Student: The target is a plasmid stabilization protein from unclassified Hydrogenophilales, possibly just one domain of it.

Target sequence: MTRCSAAWRRALRIDYLSGAAADLEDIKRHYLEAGGKALALRVVRRIRAAVASLADNPHIAPPYELATGLHRLVVAKGAFLAFYRVADHIEVVHVRRAERMPVTAENLEQIG

Starting binder: PSMKEIVEFMIKIKEALENGASFDELEKLLAEFDSKEANKLYFKLAQMEDNGESREEIIKVAQQFIEKAKAKQ

All structures and outcomes here are computed, and none has been checked by experiment.

The first trial puts A31R in the binder's second helix and A46K in its third. What happens?

Tutor: The pair ranks lower than the starting design, which remains the incumbent. Both mutations replace a small alanine with a long, positively charged side chain. Neither design settles into a reliable position on the target, so contacts cannot explain the difference.

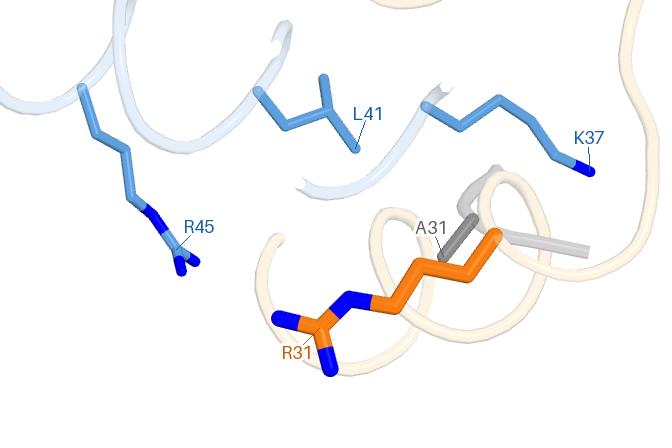
A31R near target Lys37, Leu41 and Arg45, with the old binder superposed on the new pose, the old side chain gray, the new one orange and target residues blue. In every panel, a dashed line is a polar contact in that particular model; the discussion ignores those that don't recur across predictions.

Student: What about D24E in the second helix, with N51L in the third?

Tutor: That combination is predicted to be harmful. Binder position 24 keeps its negative charge on a longer side chain, while 51 trades a polar amide for a hydrophobic group. The binding mode stays uncertain, and neither mutation can be singled out.

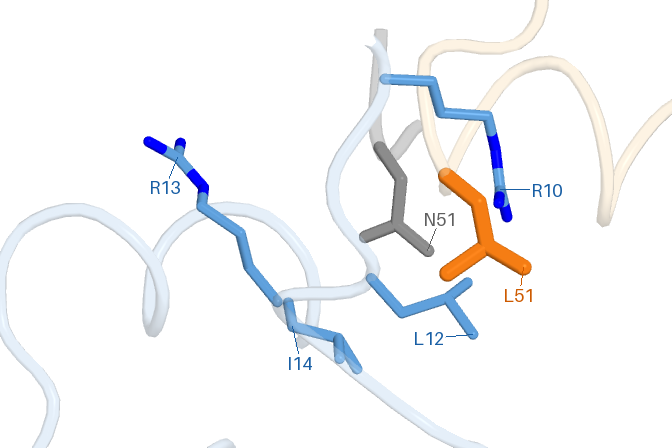
N51L with target Arg10, Leu12, Arg13 and Ile14.

Student: And K40H with N51E, both in the third helix?

Tutor: Predicted affinity decreases. The binder becomes more negative, losing a lysine and gaining a glutamate, but it still finds no convincing placement on the target.

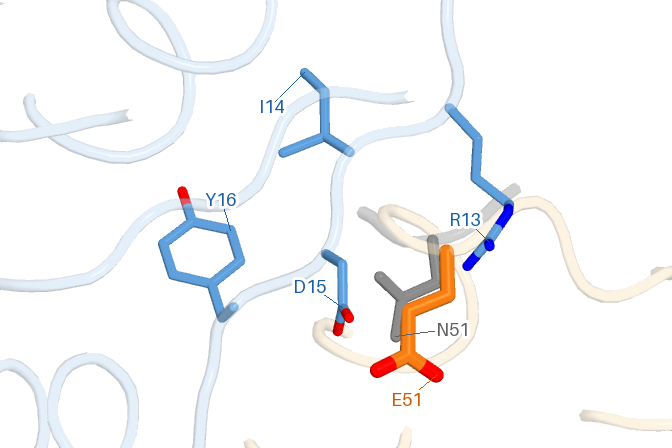
N51E near target Arg13, Ile14, Asp15 and Tyr16, with the old binder superposed on the new pose.

Student: How does E27K, in the second helix, fare alongside N51R?

Tutor: It ranks lower than the incumbent. These mutations make the binder more positive, reversing one charge and adding another. With no trustworthy complex to inspect, the cause is unclear.

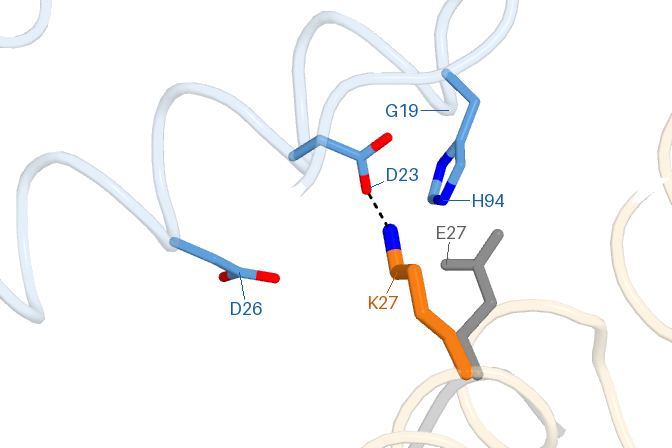
E27K near target Gly19, Asp23, Asp26 and His94, with the old binder superposed on the new pose.

Student: Next come Q47E and N51S, in the third helix.

Tutor: Together they are computed to be unfavorable. One amide becomes an acid and the other a small hydroxyl side chain. The docking remains unresolved, and the starting design stays.

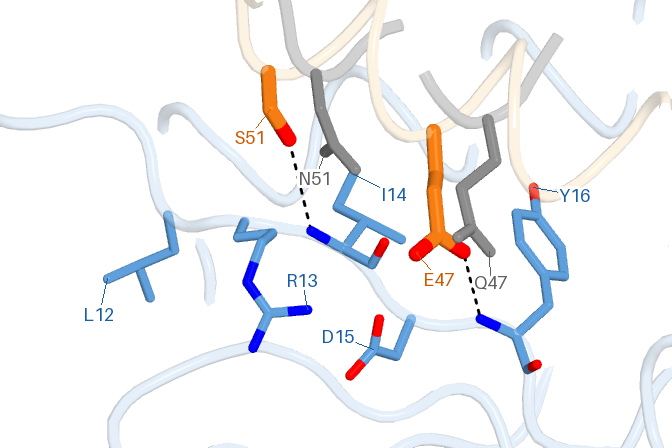
Q47E and N51S with the target stretch from Leu12 to Tyr16.

Student: What does D24E do with K28E, both in the second helix?

Tutor: Predicted affinity increases sharply, and this becomes the incumbent. The binder now has a well-defined position. Its Glu28 forms a salt bridge with target Lys37, and its Glu24 grazes target Arg45. That target helix is rich in positive charge, so replacing a lysine with glutamate plausibly turns repulsion into attraction. D24E also appeared in a lower-ranked pair, which makes K28E the tempting explanation, but this trial does not separate them.

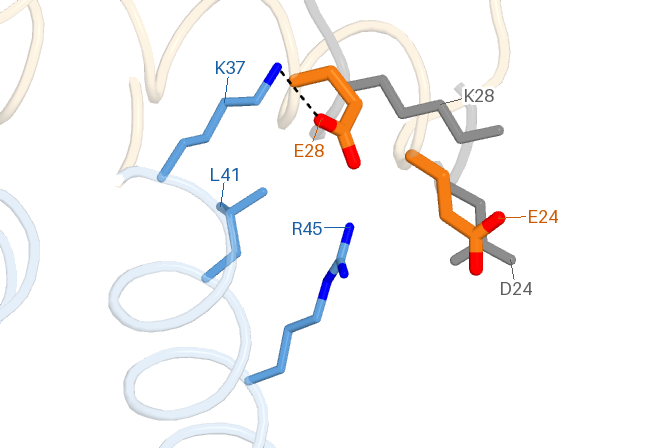
K28E and D24E with target Lys37, Leu41 and Arg45.

Student: With those carried forward, what about F9V in the first helix?

Tutor: It is predicted to be helpful and joins the incumbent. Neither the large phenylalanine nor the smaller valine makes lasting contact with the target. Elsewhere, binder Glu32 loses its salt bridge to target Lys37. The contacts do not explain the gain, though a shift in the binder's own packing is possible.

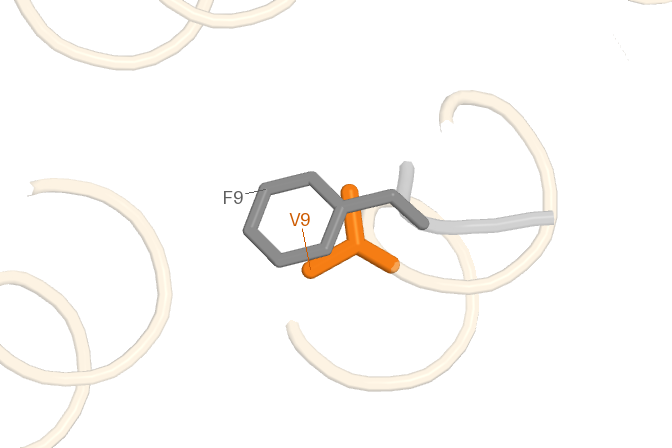
F9V, with no target residue near enough to be drawn.

Student: Now E28K and L30Q, in the second helix?

Tutor: The variant ranks much lower and no longer docks reliably. In the incumbent, binder Glu28 forms salt bridges with target Lys37 and Arg45, while binder Leu30 only brushes target Lys28. Restoring lysine would put a positive charge against positive neighbors, a likely cost. The polar glutamine could also disturb packing that the leucine provides.

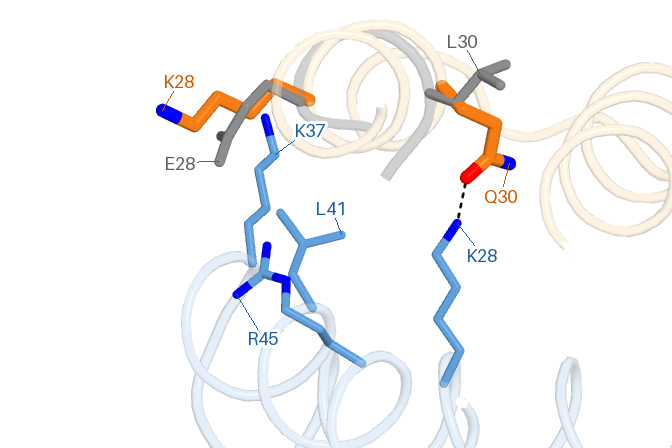
E28K and L30Q with target Lys28, Lys37, Leu41 and Arg45.

Student: What if L30R is paired with F43M in the third helix?

Tutor: Predicted affinity decreases steeply, and the placement becomes uncertain. Binder Phe43 normally rests against target Leu24, Glu25, Lys28 and Val44. A flat ring suits that mix of hydrophobic groups and the carbon stems of charged residues, and flexible methionine may fill it less well. Arg30 would also bring positive charge near target Lys28, so either mutation could be responsible.

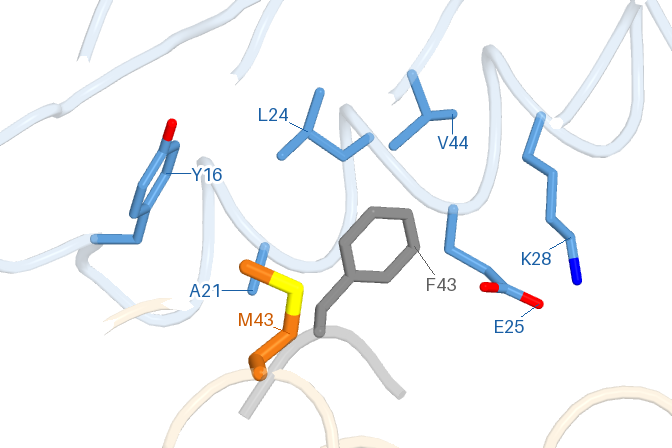
F43M with target Tyr16, Ala21, Leu24, Glu25, Lys28 and Val44.

Student: How about E28Q in the second helix and D50H in the third?

Tutor: They are computed to be strongly unfavorable, leaving no dependable binding mode. Binder Glu28 had paired with target Lys37 and Arg45, and binder Asp50 with target Arg48. Glutamine keeps glutamate's shape without its charge, and histidine cannot replace an acid in a salt bridge. Losing attraction to the same target helix from both binder helices is a reasonable explanation.

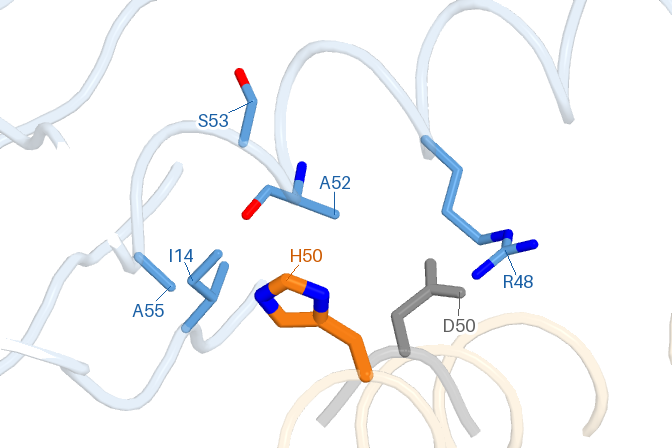
D50H with target Ile14, Arg48, Ala52, Ser53 and Ala55.

Student: And E27N alone, in the second helix?

Tutor: This mutation is predicted to be very harmful. Binder Glu27 lies against target Leu41 and Arg45 and forms salt bridges with Arg45 and Arg48. The shorter, neutral asparagine hydrogen-bonds to the backbone of target Leu41 and packs against Leu41 and Val44, but loses those salt bridges. Binder Glu24 picks up one with Arg45, apparently too little to compensate. Position 27 seems to need glutamate's charge, its reach, or both.

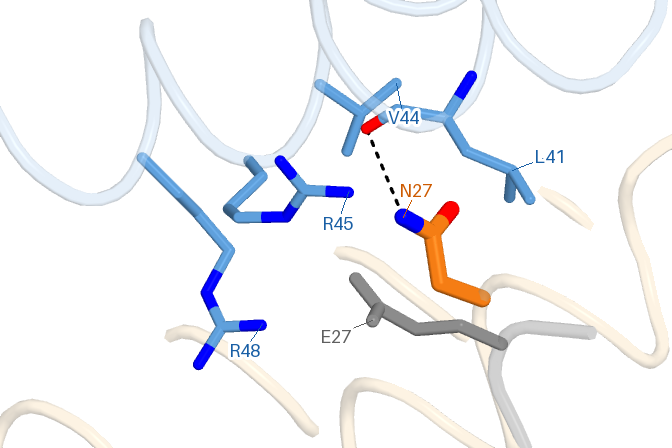
E27N with target Leu41, Val44, Arg45 and Arg48.

Student: What comes of L30R with F33W, in the loop after the second helix?

Tutor: The pair ranks far lower, and its position on the target is unresolved. Binder Phe33 had hydrogen-bonded to target Lys28 through its backbone, with Leu30 lightly touching the same lysine. Tryptophan has the same backbone atoms, but its bulk might reshape the loop. Arginine might be repelled by the lysine. Their effects cannot be separated here.

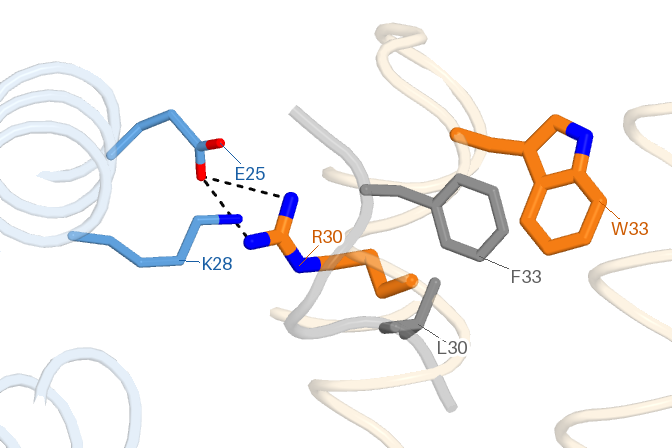
L30R and F33W with target Glu25 and Lys28.

Student: Then E28Q with N51A?

Tutor: Predicted affinity decreases greatly, and the defined docking is lost. Besides removing the charge that binder Glu28 offers target Lys37 and Arg45, this strips the amide from binder Asn51. That asparagine sits against target Arg13 and Ile14 and hydrogen-bonds to the backbone of Ile14, in a strand. Alanine's methyl group cannot make such a bond. Both losses may matter, though neither is tested alone.

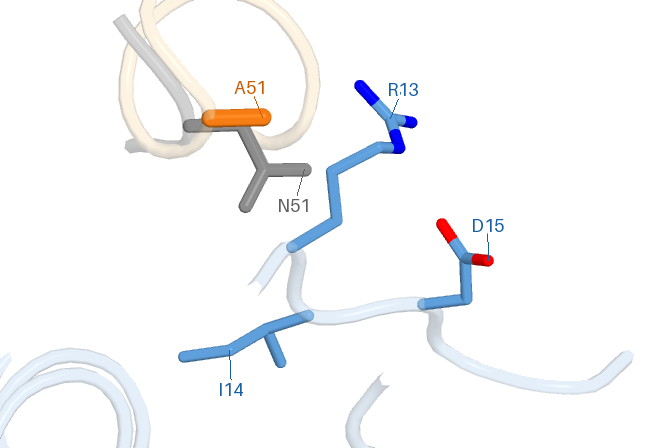
N51A near target Arg13, Ile14 and Asp15, with the variant superposed on the earlier design's pose.

Student: What about E32Q in the loop and K40N in the third helix?

Tutor: The combination is computed to be highly unfavorable, with no reliable placement. Binder Glu32 only skims target Leu32 and Lys37, and binder Lys40 only skims target Glu25. Such light contacts hardly explain so large a drop. Each mutation does remove a charge near an opposite one, so longer-range attraction may be involved.

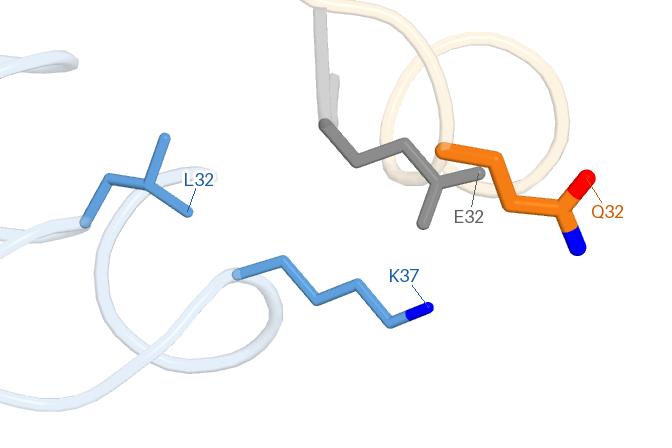
E32Q with target Leu32 and Lys37.

Student: Next are A46M in the third helix and E53T in the following loop.

Tutor: This pair ranks higher and becomes the incumbent. Binder Ala46 touched only target Arg48, whereas methionine also reaches target Tyr16, and its long nonpolar side chain suits an aromatic ring and an arginine's stem. Thr53 gives up Glu53's salt bridge with target Arg13 and makes no persistent contact.

Nearby, binder Glu24 replaces Glu27 as a salt-bridge partner of target Arg48, binder Asp50 packs against that arginine, and the backbone of binder Glu28 hydrogen-bonds to target Lys37. The added packing is a plausible source of the gain, although the mutations arrive together.

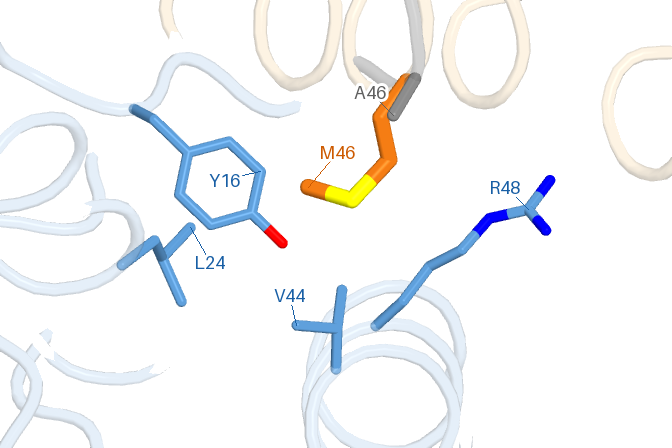
A46M with target Tyr16, Leu24, Val44 and Arg48.

Student: What does F33T do by itself in the loop?

Tutor: Predicted affinity decreases substantially. Threonine makes only glancing contact with target Lys28, and the backbones of binder residues 33 and 31 both lose their hydrogen bonds to that lysine. Binder Glu28 also loses its salt bridge with target Lys37. Binder Glu27 takes over target Arg48 from Glu24, which now packs against Arg45. Since phenylalanine's bond came from its backbone, I infer that the ring holds the loop in a useful shape.

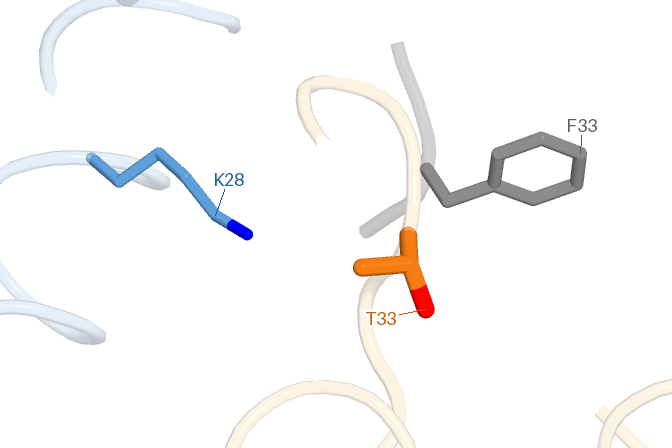
F33T with target Lys28.

Student: And E49Y in the third helix, with T53E?

Tutor: That is predicted to be harmful, so the incumbent stays. Binder Tyr49, like the glutamate before it, only just reaches target Arg48. Glu53 regains its salt bridge with target Arg13. Meanwhile, target Arg48 switches from binder Glu24 to Glu27, which loses its packing against target Leu41. The cause is not isolated, but restoring a salt bridge evidently does not guarantee a better design.

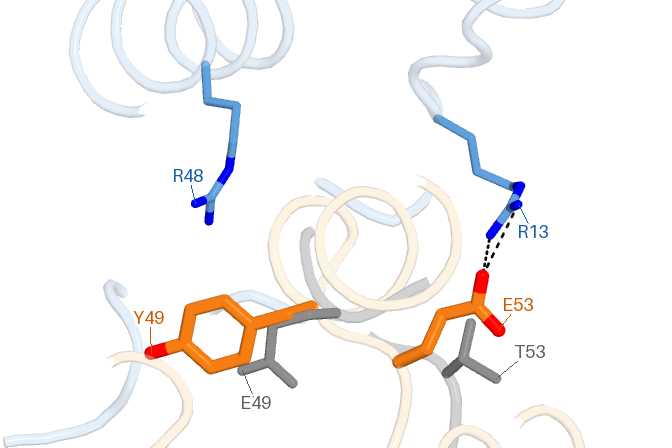
E49Y and T53E with target Arg13 and Arg48.

Student: Which design is best overall?

Tutor: The one carrying F9V, D24E, K28E, A46M and E53T. It ranks far higher than the start and has a confidently predicted interface.

Its sequence is: PSMKEIVEVMIKIKEALENGASFEELEELLAEFDSKEANKLYFKLMQMEDNGTSREEIIKVAQQFIEKAKAKQ

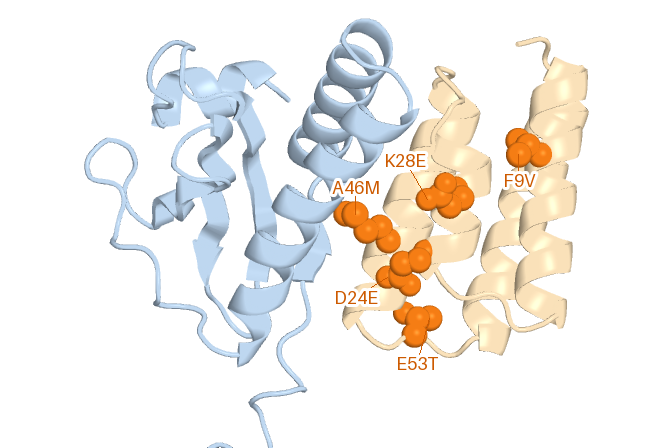
The whole final complex, with the target pale blue, the binder pale orange and the side chains that differ from the start as orange spheres.

Student: So what does this target want from a binder?

Tutor: The predictions favor acidic side chains facing its positively charged helix. Binder Glu28 pairs with target Lys37 and Arg45, Glu27 with Arg45, and Glu24 and Asp50 with Arg48. Binder Asp34 adds a salt bridge with target Arg29.

They also favor aromatic and nonpolar packing beside those charges. Binder Tyr42 and Phe43 cover target Lys28 and Val44, with Phe43 extending to Leu24 and Glu25. Binder Met46 lies against target Tyr16 and Arg48, Phe23 against Arg48, and little Ala31 against Lys37 and Leu41.

Hydrogen bonds complete the modelled interface. Amides at binder positions 47 and 51 reach the target backbone at Tyr16 and Ile14, while target Lys28 is held by binder Asn39 and the backbones of Ala31 and Phe33. Several of these residues were never mutated, so their roles rest on the structure alone.

The clearest things to avoid, each computed to be costly by itself, are asparagine for binder Glu27 and threonine for Phe33. Evidence from paired mutations also argues against removing the negative charge at binder position 28 or putting a polar or positive side chain in place of Leu30.